# Designing a minibinder for an AMMECR1 domain protein

How does a small protein hold on to a surface that is partly greasy, partly charged and partly bare backbone? This site on an AMMECR1 domain-containing protein from Planctomycetota mixes all three, with hydrophobic side chains set among arginines, a lysine and strand backbone available for hydrogen bonds.

The target sequence: MDLRQKKLLLKIAKNSVESAVTGSSNEPPKVDDPDLLQQCGCFVTLKNGNQLRGCIGQFTSDKPLADLVDEMGVSASRRDPRFLTNPITPEELPELNIEISVLSPLEKTGNPLSLEIGTHGIYIISGLSSGCLLPQVAVETGWSKEEFLSYCCQYKAGLAPDAWQDPATDVYLFTAEAFDEDWQII

The starting binder, 93 residues long: NFRRRNIVIFPPLEPLKKEELLKILRAMLSVPFEELIEMDIQMVFQILQHNYGSGNPEEALEELIEYFREEGDEEVAENLERILEIYEELLRQ

Predicted starting complex, target first:
Amino acid sequence: MDLRQKKLLLKIAKNSVESAVTGSSNEPPKVDDPDLLQQCGCFVTLKNGNQLRGCIGQFTSDKPLADLVDEMGVSASRRDPRFLTNPITPEELPELNIEISVLSPLEKTGNPLSLEIGTHGIYIISGLSSGCLLPQVAVETGWSKEEFLSYCCQYKAGLAPDAWQDPATDVYLFTAEAFDEDWQII
Amino acid sequence: NFRRRNIVIFPPLEPLKKEELLKILRAMLSVPFEELIEMDIQMVFQILQHNYGSGNPEEALEELIEYFREEGDEEVAENLERILEIYEELLRQ
Repeated sequence: MDLRQKKLLLKIAKNSVESAVTGSSNEPPKVDDPDLLQQCGCFVTLKNGNQLRGCIGQFTSDKPLADLVDEMGVSASRRDPRFLTNPITPEELPELNIEISVLSPLEKTGNPLSLEIGTHGIYIISGLSSGCLLPQVAVETGWSKEEFLSYCCQYKAGLAPDAWQDPATDVYLFTAEAFDEDWQII
Repeated sequence: NFRRRNIVIFPPLEPLKKEELLKILRAMLSVPFEELIEMDIQMVFQILQHNYGSGNPEEALEELIEYFREEGDEEVAENLERILEIYEELLRQ
């Protein structure tokens, strides 16, 4: 995505968060860019300095990206269970940083070890159990591919740590394009 | 009908301490069930998977229902009962 597209998505997220936090009914920016109307997953992350204030997203979407960013802005600011007892206030808004991660389509792999550390995130499913890790997690932790897969199985999906080797377990790879900006700059 | 979606990923976190888990569930579920959306229900499942690992989520839900009922948090307990029913229905699909 180019800078103009990223700035428009950030404005959509800012409008979404502001409306949700203040209770106002702000009209979202108009979007006619075909790239921003594609159906792909995204995550919206809200931070205050080094403190996480919300992070909600979807891996796939049945709605345009611009609409999903709007929905995830509401969800990240109001529905993240970790912050329900200490929610974002209107006075805090100028202190926020908004990050948007736009996901590639999920690609099922028959060879999970083909993942590239720092490039691929993983999404692992078996039955009703599922979990995921974003690409940057493996870099931040310094994990090997095996450690990245095993942690996702065990602590994100609730599966055995070696479940990614089981043919009944689906492993998907994806990439993410992340961009962020401080509230007062958006 | 509740349907599984590819939604809601928390950042990598250590399992929550029991006390913090209970506070989160109380905050999420001290509302009329009609105010809960599919995302909230999926988050409950993800929180339980994260904290109980590969354990049986039905047993975790049953223990939590009993806990909140004994504490007098009837709305939370009732919501967890409905969530357990949803999980059981998903298993039959």

Every structure and outcome here is a prediction, and nothing rests on measured binding. Each round makes mutations in the parent, meaning the best binder so far, and compares the result with it.

1. With N6V and I37T, computed binding goes down, so the parent stays. In the binder's N-terminal loop, Val6 keeps the backbone hydrogen bond to target Phe59 but trades a hydrogen bond to target Tyr123 for nonpolar contact with both rings. In another loop, Thr37 only grazes target Arg79, where Ile37 rests in the parent. Either loss could matter.

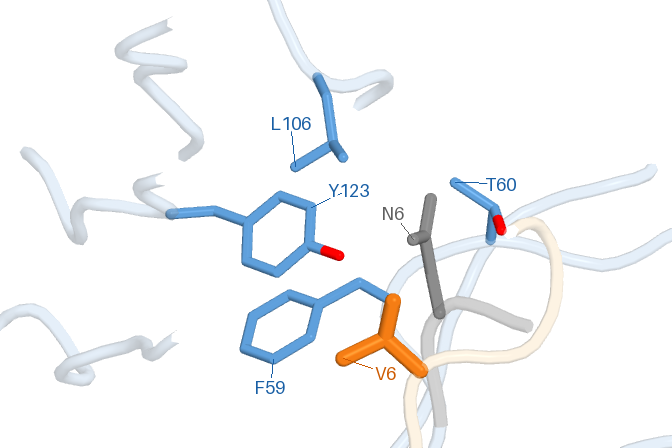
N6V beside target Phe59, Thr60 and Tyr123, with the old side chain gray, the new one orange and target residues blue. In every panel, a dashed line is a polar contact in that particular model; the description keeps to bonds found in a majority of the models.

2. I24R and Y87N send computed binding far down. Ile24, in the binder's first helix, lies against target Pro81, whereas the arginine meets target Arg82, plausibly exchanging a hydrophobic fit for an awkward pairing of positive charges. In the fourth helix, Asn87 also loses the tyrosine's faint contact with target Leu128.

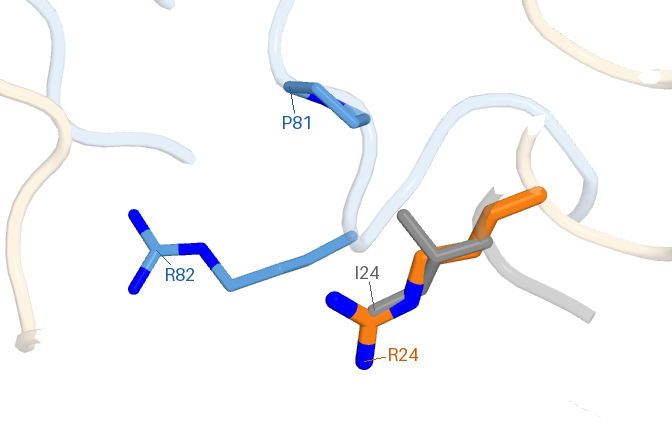
I24R with target Pro81 and Arg82.

3. The pair M43R and G53L takes computed binding down sharply. Arg43, in the binder's second helix, retains methionine's contact with target Pro81 and adds target Ile56, so the trouble may be a charge placed among nonpolar groups. Loop residue Leu53 gives up the glycine's marginal contact with target Gly158.

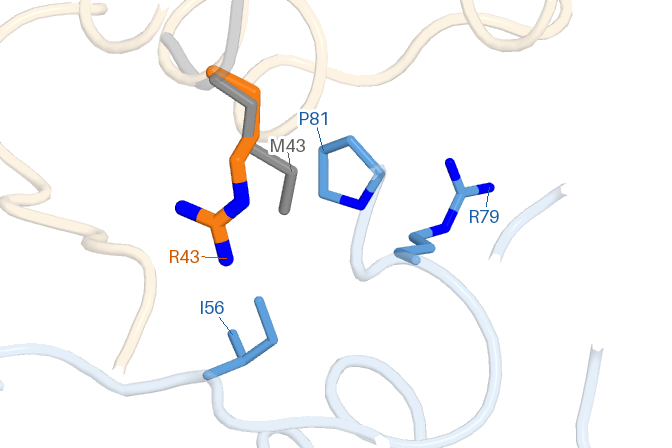
M43R among target Ile56, Arg79 and Pro81.

4. When R4I accompanies I37T, computed binding falls. The binder's Arg4 only skims target Ile125, and Ile4 finds no lasting partner. Thr37 again loosens the contact with target Arg79. Its presence in round 1 as well makes the smaller, more polar threonine a suspect, though it is not tested alone.

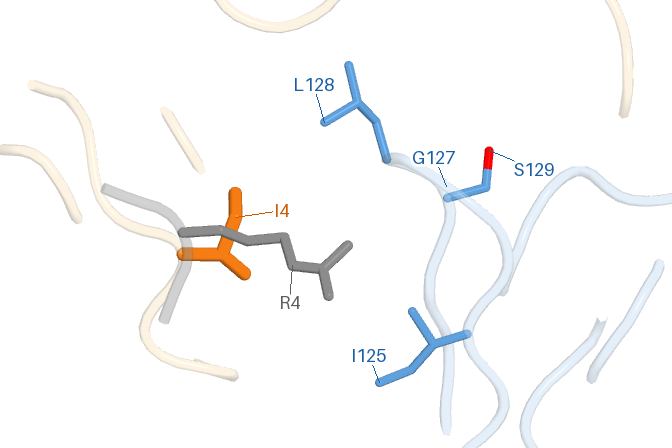
R4I near target Ile125, Gly127, Leu128 and Ser129.

5. F10A and A27L together lower computed binding. The binder's Ala10 loses the ring's contact with target Pro81, but touches target Phe43 and makes backbone hydrogen bonds to target Cys55 and Arg82. In the first helix, Leu27 keeps alanine's contact with target Leu84 and adds Thr85 beside it. These gains do not explain the decline, although uncovering the proline might.

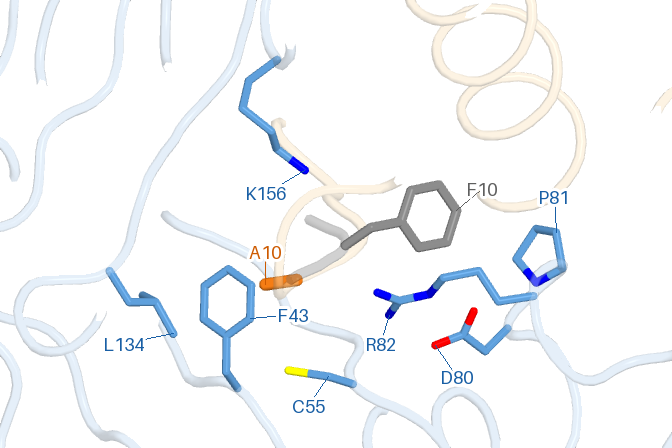
F10A with target Phe43, Cys55, Pro81 and Arg82.

6. After I7F and S54R, computed binding is about the same, and neither is kept. The binder's Phe7 merely brushes target Gly57 and Gln58, where isoleucine sits firmly against the latter. Arg54 reaches target Leu159 and Ala160, replacing serine's light touch on target Gly158. The changes in these loops may cancel, or both may matter little.

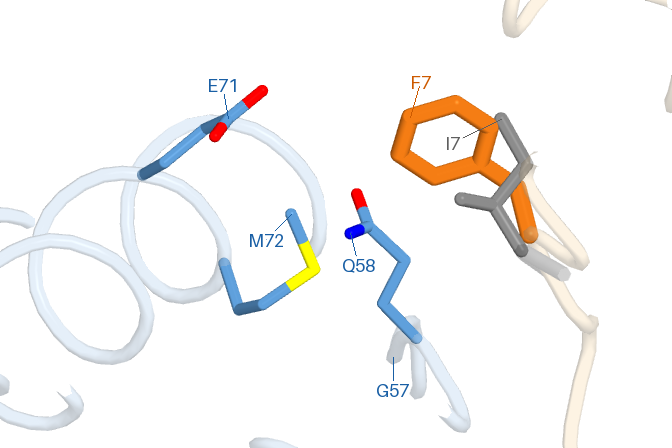
I7F alongside target Gly57, Gln58, Glu71 and Met72.

7. Combining A27Q with D40N brings computed binding down steeply. The binder's Gln27 contacts target Thr85 in place of Leu84, while Asn40, in the second helix, loses aspartate's salt bridge to target Arg79. A hydrophobic contact and a charge pair vanish together, and this round cannot separate their effects.

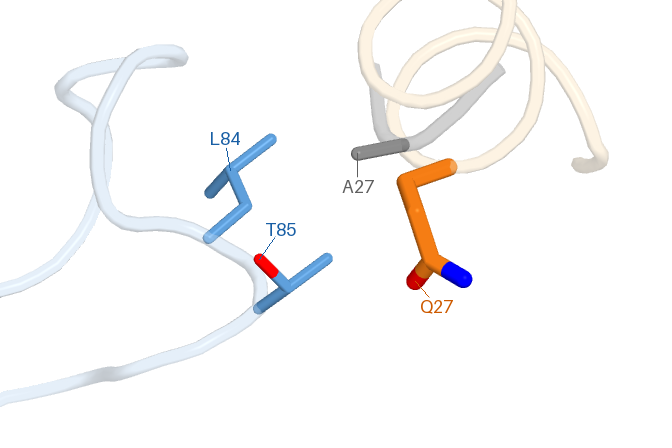
A27Q next to target Leu84 and Thr85.

8. With I37H and Y87D, computed binding drops. The binder's His37 still leans on target Arg79, while Asp87 loses the tyrosine's weak contact with target Leu128. So small a contact change explains little, though a carboxylate may be a poor neighbor for that leucine.

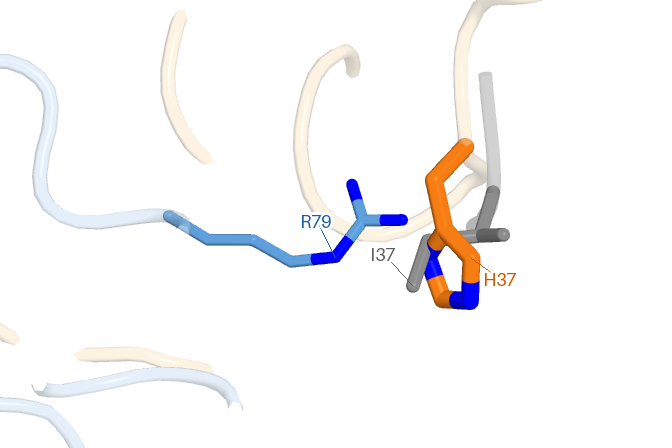
I37H with target Arg79.

9. I7R and I9A leave computed binding roughly level, and the parent is retained. The binder's Arg7 leaves target Gln58 to hydrogen bond with target Ser130 and the backbone of Leu128. Ala9 keeps isoleucine's contacts with target Phe43 and Phe59, loses Cys132, and pairs with the backbone of target Gly57. A smaller nonpolar residue seems tolerable here, at least in this company.

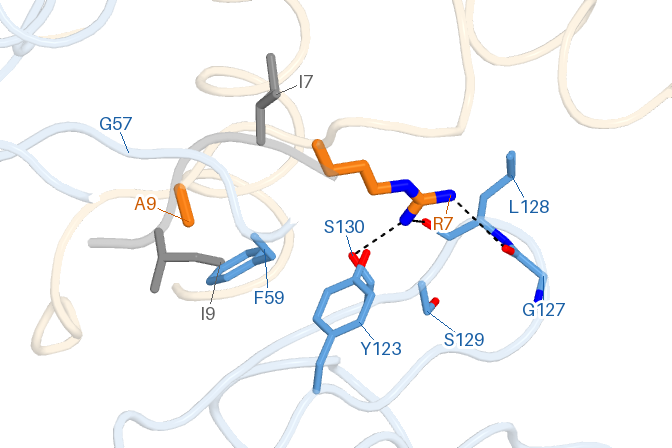
I7R and I9A among target Gly57, Phe59, Leu128 and Ser130.

10. V8A plus M43R drives computed binding far down. The binder's Ala8 loses valine's backbone hydrogen bond to target Gly57. Arg43 stays against target Pro81 and bonds to the backbone of target Arg79. As in round 3, a charge beside the proline may be costly, but the loosened loop could contribute too.

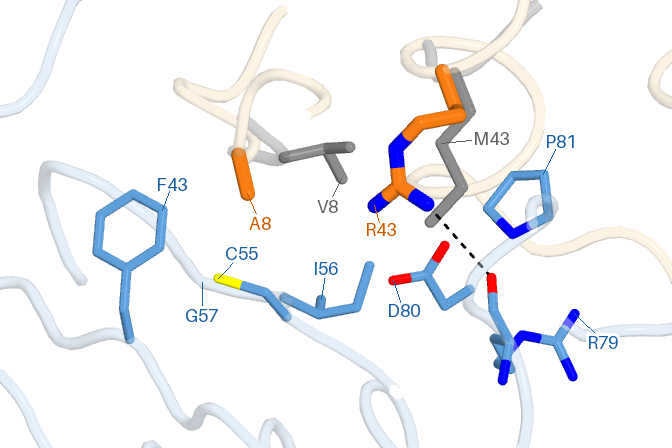
M43R and V8A with target Ile56, Gly57, Arg79 and Pro81.

11. With F10I and P12D, computed binding goes up, and both pass into the new parent. The binder's Ile10 holds target Pro81, as phenylalanine does, and also reaches target Ile56. Asp12 gives up proline's contacts with target Leu133 and Val137 and sits at the fringe of target Arg82 and Lys156. A better hydrophobic fit and a negative charge near positive ones are both plausible contributors.

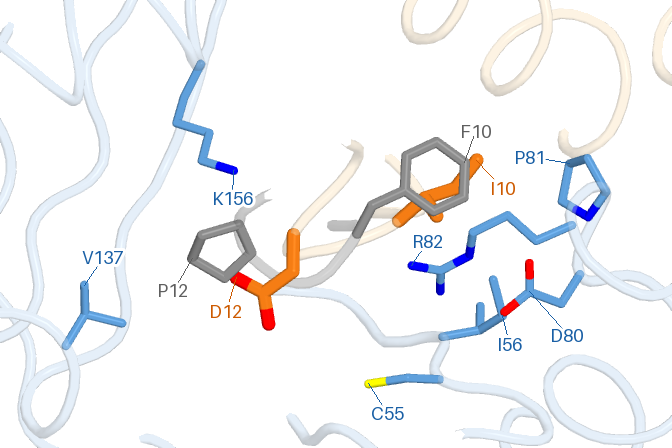
F10I and P12D with target Ile56, Pro81, Arg82, Val137 and Lys156.

12. D40L and G53D make little difference to computed binding and are left behind. Neither new binder residue keeps a regular target contact, so the salt bridge to target Arg79 disappears, as do that arginine's contacts with binder Ile37 and Met39. The bridge appears dispensable in this parent, which shifts suspicion in round 7 toward A27Q.

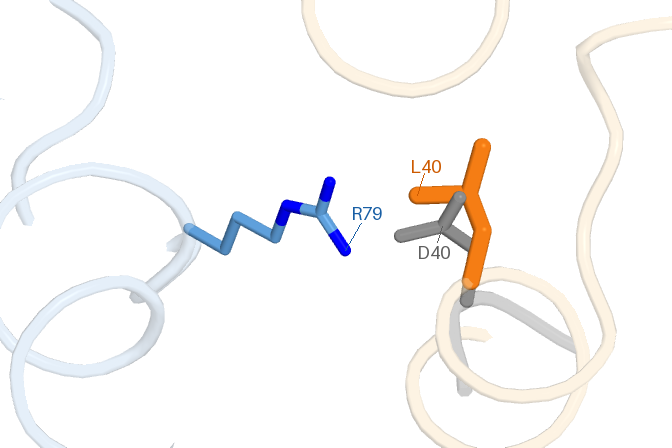
D40L near target Arg79.

13. Introducing V8M and I37K pulls computed binding down a long way. The binder's Met8 lies against target Ile56 and Met72, whereas the parent's valine rests on target Gln58. Lys37 preserves the contact with target Arg79 but brings a like charge close to it. Repulsion is a reasonable explanation, as is a poor fit for the longer methionine.

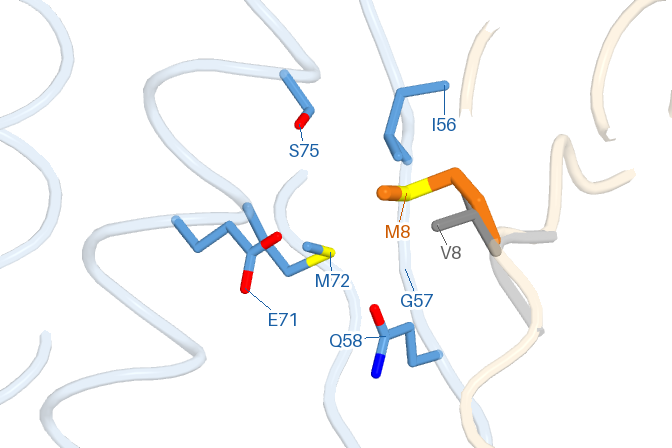
V8M among target Ile56, Gln58 and Met72.

14. Under M43L and S54A, computed binding holds about steady, and the parent stays. Its Met43 spans target Ile56, Arg79 and Pro81, while leucine reaches only the proline. Ala54 loses serine's side-chain hydrogen bond to target Gly158 but keeps the one between their backbones. The contrast with M43R suggests that nonpolar character matters more than reach at binder position 43.

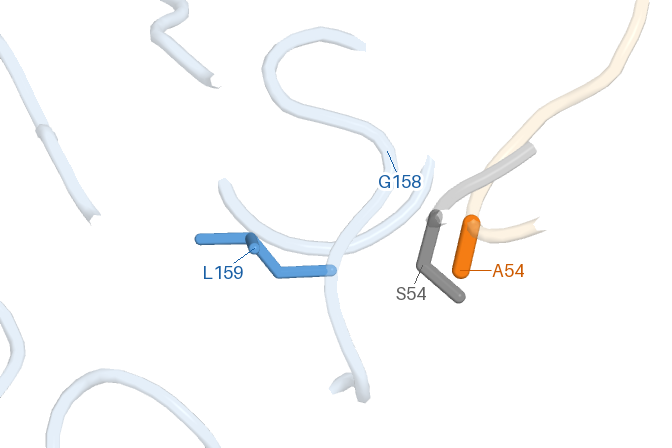
S54A beside target Gly158 and Leu159.

15. I9Q and I24W produce a large fall in computed binding. The binder's Gln9 retains isoleucine's contacts, placing a polar amide against target Phe43 and Phe59. Trp24 keeps target Pro81 and adds Leu84, but binder Met28 comes off that proline, and binder Val8 and Ile37 lose contacts too. A buried amide or crowding by tryptophan could be responsible.

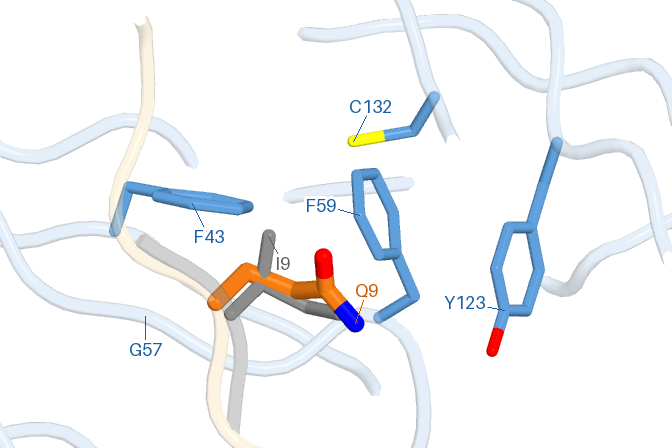
I9Q with target Phe43, Gly57, Phe59, Tyr123 and Cys132.

16. With D12A and A27K, computed binding goes down. The binder's Ala12 gains a backbone hydrogen bond to target Lys156, and Lys27 touches target Leu84 just as alanine does. The contacts offer no clear cause, although both mutations make the binder more positive against a site rich in basic residues.

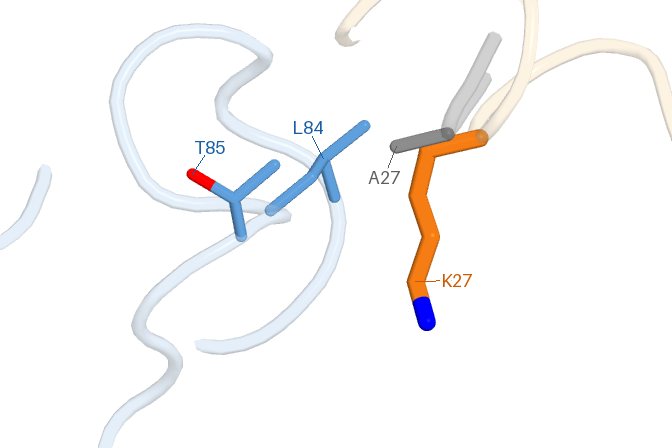
A27K beside target Leu84 and Thr85.

17. P11M and H50M move computed binding up, and both are kept. The binder's Met11 preserves proline's contacts with target Phe43, Cys55 and Arg82 and extends to target Cys132 and Leu134. It also forms a backbone hydrogen bond with Cys55, plausibly through the NH group that proline lacks. In the second helix, Met50 trades histidine's hydrogen bond to the backbone of target Tyr155 for contact with target Lys156. Either mutation could supply the gain.

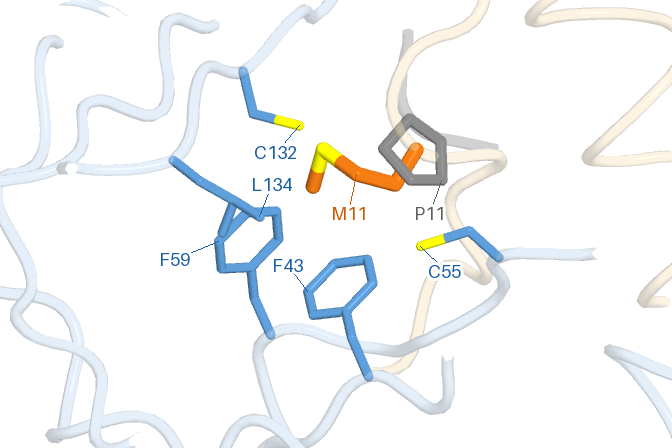
P11M among target Phe43, Cys55, Cys132 and Leu134.

The best design is the product of round 17, carrying F10I, P11M, P12D and H50M. Its computed binding is far above that of the start, and its interface is predicted with confidence.

The final sequence: NFRRRNIVIIMDLEPLKKEELLKILRAMLSVPFEELIEMDIQMVFQILQMNYGSGNPEEALEELIEYFREEGDEEVAENLERILEIYEELLRQ

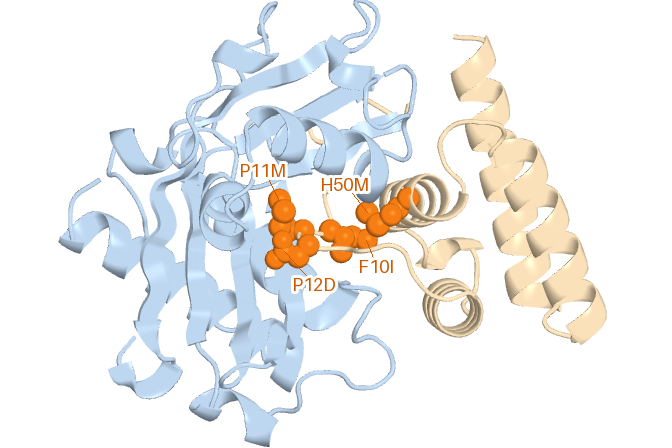
The whole final complex, with the target pale blue, the binder pale orange and the side chains that differ from the start as orange spheres.

The predictions favor a binder loop that combines backbone pairing with hydrophobic side chains. Binder Ile9 meets target Phe43 and Phe59 while bonding to the backbone of target Gly57. Binder Ile10 bridges target Ile56 and Pro81, and binder Met11 pairs with target Cys55 while reaching target Cys132 and Leu134. The favored design also puts Asp12 near target Arg82 and Met50 against target Lys156, though paired mutations leave each one's share uncertain.

Around target Pro81 and Leu84, they favor a nonpolar helical face made of binder Ile24, Ala27, Met28, Ile47 and methionine or leucine at 43. Binder Tyr87, Leu90 and Leu91 cover target Leu128. Binder Val8 and Ile37 are worth keeping, since every pair that replaces either lowers computed binding, whereas the Asp40 salt bridge and Ser54 hydroxyl look optional.

With the same caution about pairs, the predictions argue against positive charge at binder positions 24, 27, 37 and 43, extra bulk at 24 and 27, and glutamine at 9 or a short polar residue at 87. New contacts alone do not ensure a gain, and the chemical match appears to matter more.